Mutational analysis of an antibody Fv against a Cellulomonas helix-turn-helix protein

The target was a helix-turn-helix domain-containing protein from Cellulomonas, possibly a single domain of it. The site spanned helices and adjoining loops.

Target sequence: MNHYASPAGGDKSPQPLISGLEPLLSIETLAEYVGVPVVTIYRWRTEGKGPCATRIGRHLKFALSDVQAWLGTVREAAPGVERAGE

Starting Fv: VH: QVQLVESGAEVKKPGSSVKVSCKASGGSFSSYSFSWVRQAPGQGPEWMGGIILIINAQKYAPKFQGRVTITADDFAGTVYMELSSLRSEDTAMYYCAKLFEGSSGFAFGVWGKGTTVTVSS VL: QSVLTQPPSVSAAPGQKVTISCSGSSSNIGYFPVSWYQQLPGTAPKLLIYDDSERPSGIPDRFSGSKSGTSATLGITGLQTGDEADYYCGTRDERFGGAYVFGGGTKLTVL

A model of the two together, with the target as the first chain:
Amino acid sequence: MNHYASPAGGDKSPQPLISGLEPLLSIETLAEYVGVPVVTIYRWRTEGKGPCATRIGRHLKFALSDVQAWLGTVREAAPGVERAGE
Amino acid sequence: QVQLVESGAEVKKPGSSVKVSCKASGGSFSSYSFSWVRQAPGQGPEWMGGIILIINAQKYAPKFQGRVTITADDFAGTVYMELSSLRSEDTAMYYCAKLFEGSSGFAFGVWGKGTTVTVSS
Amino acid sequence: QSVLTQPPSVSAAPGQKVTISCSGSSSNIGYFPVSWYQQLPGTAPKLLIYDDSERPSGIPDRFSGSKSGTSATLGITGLQTGDEADYYCGTRDERFGGAYVFGGGTKLTVL
């Protein structure tokens, strides 16, 4: 699981600089952030899983907003709460 | 080429804190990930924690959780590490290191020369 | 636990070959890419190998890396006296959320 803390009163936070533009994470930065190998992220994509990506040339890039949205979809209920299947 | 320069050597008393800086030059600072690694005399390196600057997220090794704080000043191009409640076992060389962008894994491609923190009464 | 085990020392004559092992577990070497670092006396570590077997620019091809299961190996051929150093493996460990760990180190002596 990801152990990086969310920004809290830090020097800067990621933000759109120009209407709708935001920093894009490399697949390596995403792997660093979520705590999995890069190959796992590629496997998610072949399985139709993981955060949405934007292909820019030969590189996949990930908007932080898409990563956050995806994290919301894979969040498990607290222990002791019966989960729906799938 | 990115270069990393840590602040000068420090001598500290037990129970105090130390804050070491790492000035990065020659690159796109805000896109990097940095870590702090220490090395006690005669021992191997020990990862203390790191920071992903683009999202300002930190991670710490369990051994240092609660005693170490890693921050950055993007304007100054500088990463900081503060270690509190110092004890003699904290005497070591402290390095900052930058993650290697060419790696699909977690590898440290650029290292500072290191700075000594000595904790003695 | 995230213990990466290396032999404490190895030695060989100039011109010969040596290998340095790094043993871990499925939570570290078996899951994440491995890097190797050289530390010459009195200097900072230097990246030799990343992504199990890749060399950064400037590292000669007599340095090689490989991985099998939960073990990694650094190979050095054509040993030179300048290779006398401490060598460390490093990787992430899933048990600690991807925290980084180094091996205990191997001192290479060139006799």

Numbering is sequential along each chain. Binder residues carry H: (heavy) or L: (light), and target residues have no prefix. All structures and effects on binding were computational predictions, not measurements.

In the starting model, CDR-H2 lay against P23, L25, E32, Y33 and L64, while CDR-L1 covered G35, V36 and P37. Each mutant was built from and compared with the best design so far, the incumbent, and its mutations were carried forward only if it replaced that design.

The first mutant was H:N56->K/H:F106->W. H:N56 had rested against P7, and H:F106 had grazed E32. The mutant seemed, by prediction, to bind less strongly than the incumbent. It could not be placed reliably on the target, so its contacts offered no explanation.

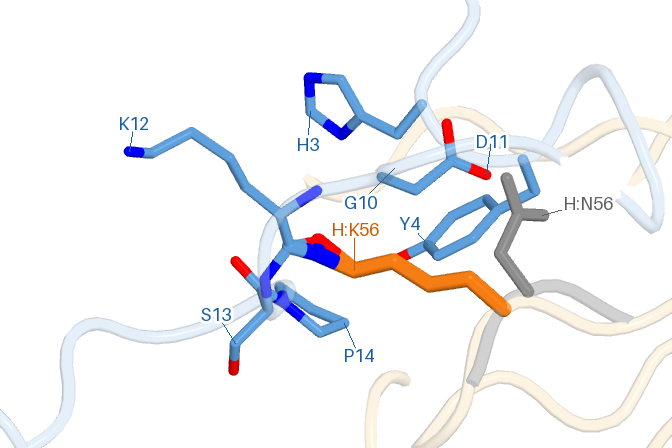
H:N56->K near target Y4, D11 and K12, with the old side chain gray, the new one orange and target residues blue. Each close-up shows one of several predicted models, with close polar atoms joined by dashes; some don't hold up in repeat predictions, and the text doesn't count them.

In H:S104->A/L:A99->S, the original serine contacted V38, whereas the light-chain alanine had no stable partner. The predicted result was about the same binding. The pose shifted, but H:A104 still met V38, suggesting that this contact did not need a hydroxyl.

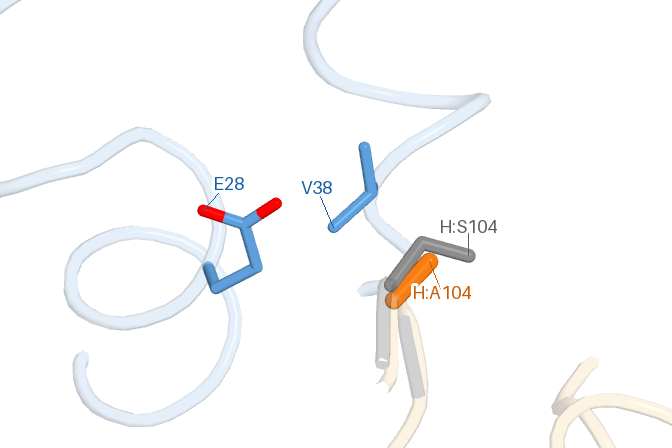
H:S104->A with target E28 and V38.

H:I55->Y/H:L99->G/L:R92->F altered three loops. H:I55 had nestled among L25, Y33 and L64, H:L99 had brushed E32, and L:R92 had hydrogen-bonded to the backbone of A31 and E32. As modelled, the combination appeared to impair binding severely, and no reliable pose emerged. Tyrosine may have crowded the hydrophobic patch, and a phenylalanine side chain cannot donate hydrogen bonds, but the effects were not separated.

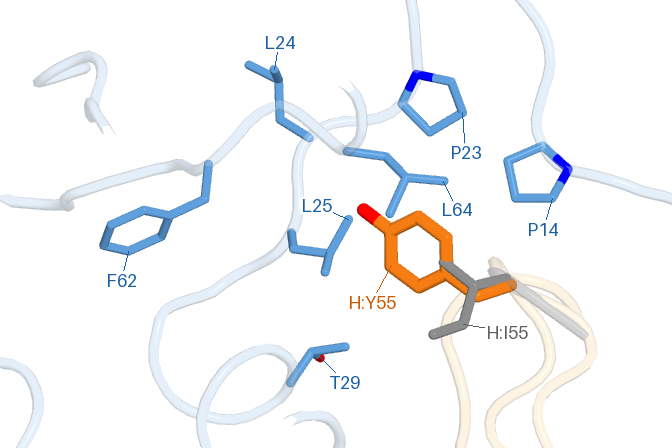
H:I55->Y laid onto the earlier pose, near target P23, L25, F62 and L64.

H:S28->T/H:S31->D/H:E101->K changed CDR-H1 and CDR-H3 residues that had no persistent target contact. For predicted binding, the set was beneficial, and it became the incumbent. The new residues also lacked such contacts, leaving the gain unexplained, although reversing the charge at H:101 might have suited a site bearing E28 and E32.

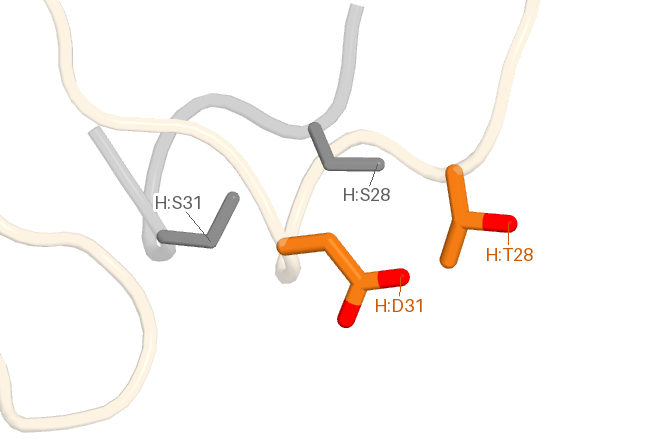
H:S31->D and H:S28->T, with no target residue close enough to draw.

Before H:S30->D/H:F106->I, the serine lightly touched L17 and the phenylalanine now lay against E32. Next to the incumbent, this mutant was predicted to bind about equally well. In a shifted pose, H:D30 had no stable contact and H:I106 still met E32, so an aromatic ring seemed dispensable there.

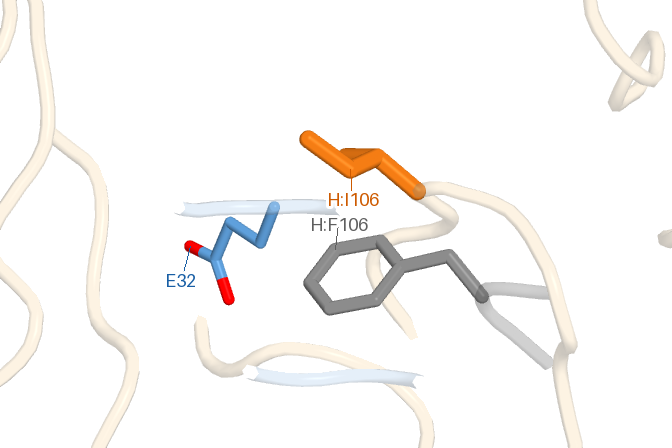
H:F106->I beside target E32.

H:S30->R/H:L99->R replaced the same serine near L17 and a CDR-H3 leucine that leaned on E32. In this binder, the pair boosted computed binding and was carried forward. H:R30 found no steady partner, but H:R99 formed a salt bridge with E32, hydrogen-bonded to T29 and the E28 backbone, and packed against E28. Placing a positive hydrogen-bond donor against this acidic helix probably explained the gain, though neither mutation was tested alone.

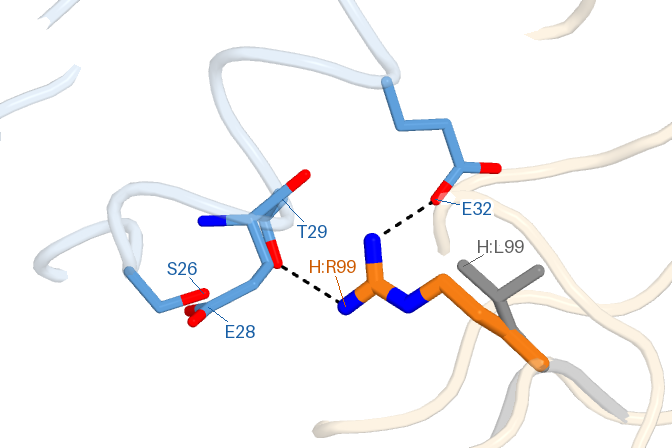
H:L99->R with target S26, E28, T29 and E32.

H:Q58->P/H:G102->S/H:A107->L involved residues without lasting target contacts. This mutant seemed to bind less strongly than the incumbent in the prediction. Only H:S102 reached the target, grazing E28, which did not explain the loss. Proline or the larger leucine may have disturbed the conformation of CDR-H2 or CDR-H3, respectively.

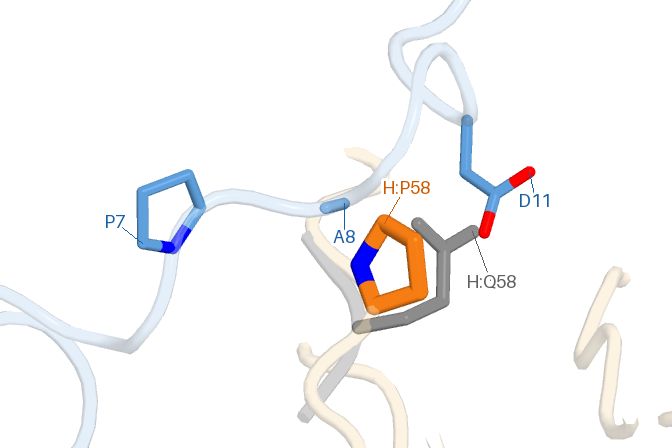
H:Q58->P near target P7, A8 and D11.

In H:S103->D/L:Y31->R, the serine had skimmed E28 and the tyrosine had rested on P37. The computed outcome was weaker binding. Both replacements kept those contacts and H:F106 gained one with A31, but L:R92 lost its backbone hydrogen bonds to A31 and E32 and its packing against E32. Those losses, or repulsion between H:D103 and E28, could have been responsible.

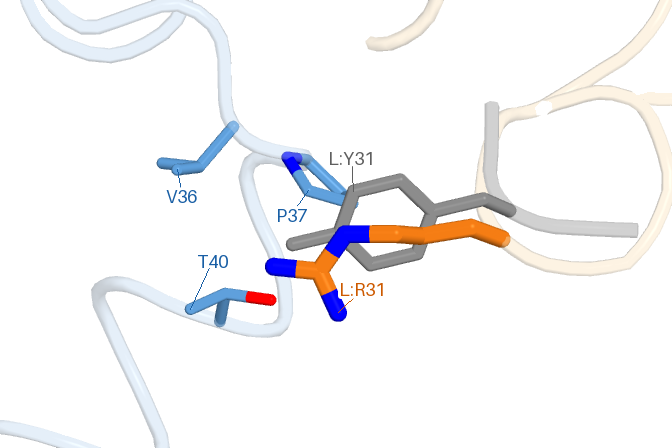
L:Y31->R with target V36, P37 and T40.

H:Y32->S/H:S103->K replaced a CDR-H1 tyrosine with no regular target contact and the serine bordering E28. When modelled, the pair appeared to impair binding. H:K103 only brushed V38, while H:R99 added packing against T29. These small changes did not account for the decline.

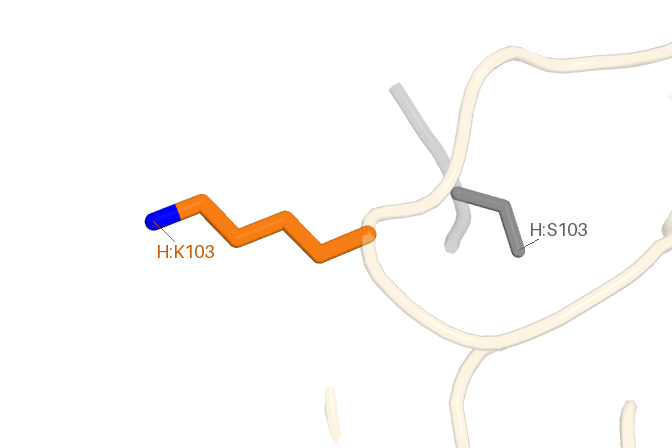
H:S103->K with the old binder laid onto the new pose and no target residue close enough to draw.

Before H:S33->A/H:L53->S/H:S103->A, H:S33 hydrogen-bonded to E32, H:L53 had no steady partner and H:S103 grazed E28. For predicted binding, the set was harmful. The pose moved, and the alanines at H:33 and H:103 only skimmed E32 and E28, respectively. H:K59 gained a hydrogen bond to the E32 backbone and H:R99 packed against T29, but losing the H:S33 hydroxyl may have outweighed both.

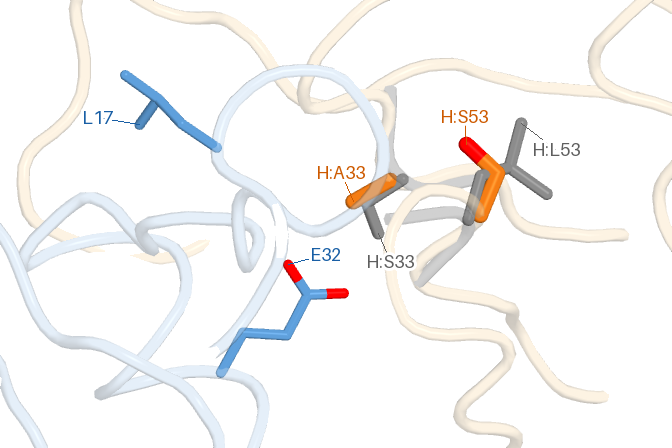
H:S33->A and H:L53->S with target L17 and E32.

H:R99->I/L:Y31->I exchanged the arginine engaging E28, T29 and E32 and the tyrosine on P37. Next to the incumbent, the mutant was predicted to bind far worse. The isoleucines made only marginal contact with E32 and P37, while H:I54 lost its packing against P23 and H:S104 against V38. Removal of the arginine's polar network was a likely cause, possibly compounded by loss of the ring against proline.

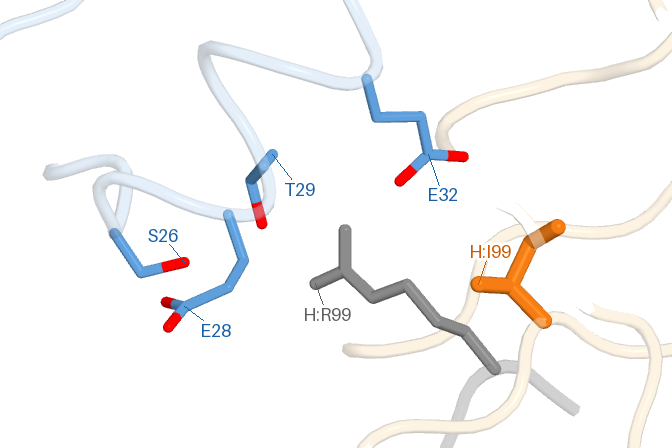
H:R99->I with target S26, E28, T29 and E32.

H:I54->W/H:R99->S/H:S104->D changed that arginine together with the isoleucine on P23 and the serine on V38. In this binder, the combination sharply reduced computed binding. In a shifted pose, H:W54 reached P23 and L25, and L:Y31 hydrogen-bonded to T40. However, H:S99 scarcely reached E32, L:R92 no longer packed against it, and H:D104 sat loosely by E28, A31, E32 and V38. Removing a positive charge and adding a negative one probably suited the glutamates poorly.

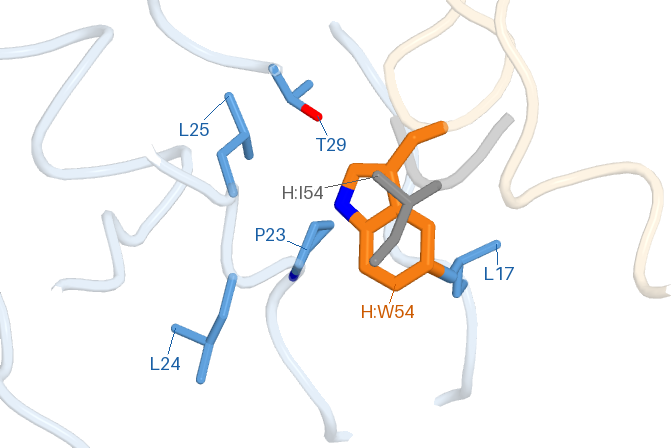
H:I54->W with target L17, P23, L24, L25 and T29.

In H:S103->K/H:F106->L, the serine had brushed E28 and the phenylalanine had lain against E32. The mutant seemed, by prediction, to bind more strongly, and it became the incumbent. The pose shifted, with H:K103 packing against V38 in place of H:S104 and forming a backbone-to-backbone hydrogen bond with V38. H:L106 kept the E32 contact, H:R99 packed against T29, and L:Y31 hydrogen-bonded to T40. Since the same lysine had fared worse alongside H:Y32->S, any benefit from it probably depended on the surrounding residues.

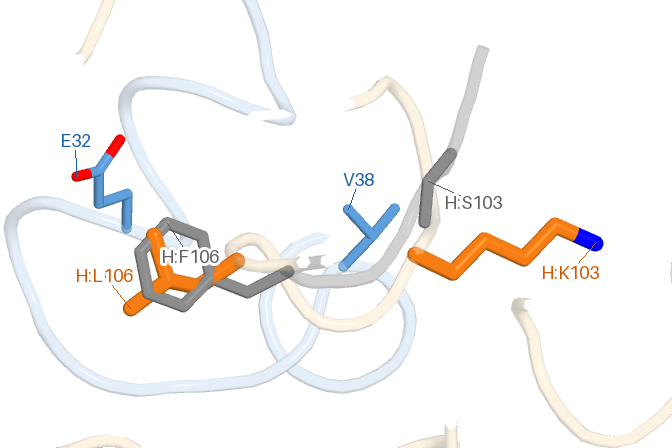
H:S103->K and H:F106->L near target E32 and V38, with the old binder laid onto the new pose.

H:Y32->S/L:Y100->F replaced two tyrosines, neither in steady contact with the target. The predicted result was weaker binding. Neither replacement gained a stable contact, but the pose moved, and packing was lost between H:I52 and T29 and between H:K103 and V38. This suggested an indirect effect on loop positioning.

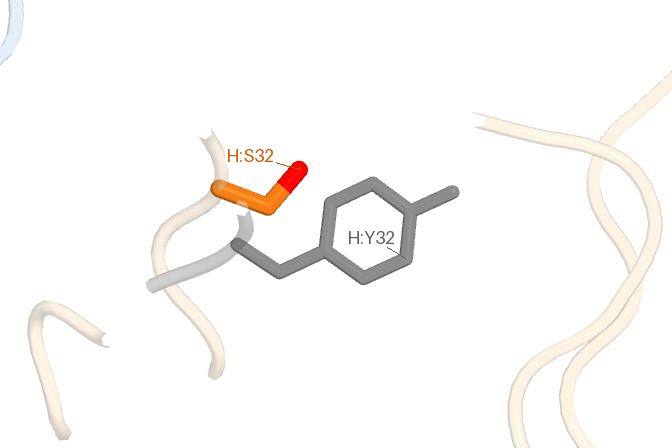
H:Y32->S, with no target residue within drawing range.

H:Y32->S/H:G102->S paired the same heavy-chain mutation with one at a glycine that grazed E28 and V38. As modelled, it appeared to leave binding about unchanged, and the incumbent stood. H:S102 kept both light contacts, while H:I55 gained packing against P23 and H:K101 against E28. H:Y32->S was therefore either tolerable in itself or offset by its partner here.

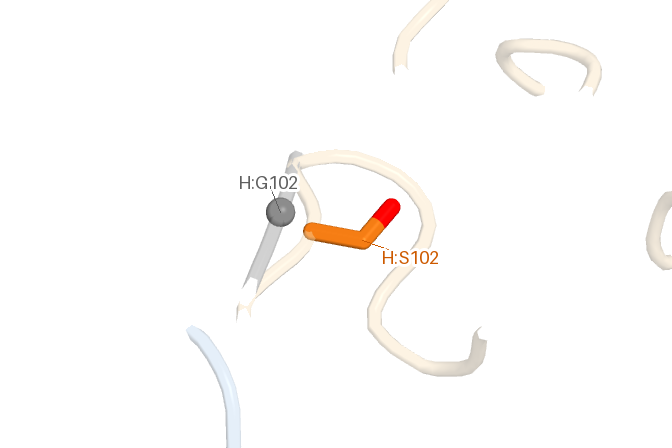
H:G102->S, with no target residue near enough to show.

The best design overall carried H:S28->T/H:S30->R/H:S31->D/H:L99->R/H:E101->K/H:S103->K/H:F106->L. It was predicted to bind far better than the starting Fv, and its interface was modelled with moderate confidence.

Final Fv: VH: QVQLVESGAEVKKPGSSVKVSCKASGGTFRDYSFSWVRQAPGQGPEWMGGIILIINAQKYAPKFQGRVTITADDFAGTVYMELSSLRSEDTAMYYCAKRFKGKSGLAFGVWGKGTTVTVSS VL: QSVLTQPPSVSAAPGQKVTISCSGSSSNIGYFPVSWYQQLPGTAPKLLIYDDSERPSGIPDRFSGSKSGTSATLGITGLQTGDEADYYCGTRDERFGGAYVFGGGTKLTVL

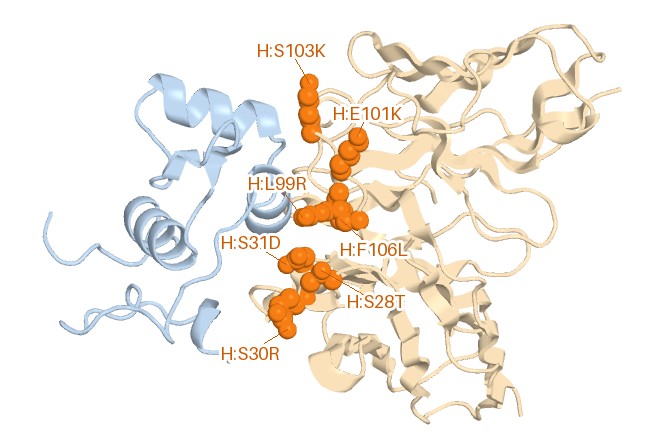
The whole final complex, with the target pale blue, the binder pale orange and side chains that differ from the start as orange spheres.

Taken together, the predictions favored a binder that met the acidic helix with positive charge and hydrogen-bond donors: arginine at H:99 for T29 and E32, serine at H:33 for E32, and arginine at L:92 for the backbone of A31, E32 and V36. Aliphatic side chains at H:52, H:54, H:55 and H:57 covered the neighboring P23, L25, Y33 and L64 surface, while aromatic rings at L:31 and L:32 covered the loop from G35 to P37. Lysine at H:103 against V38 was favored when paired with leucine at H:106, where phenylalanine and isoleucine also maintained the E32 contact.

The predictions disfavored mutants that removed either interface arginine or the H:S33 hydroxyl, put aspartate at H:103 or H:104, replaced L:Y31, or introduced large aromatics at H:54 or H:55. Because every mutant combined several changes, these preferences at individual positions remained inferences.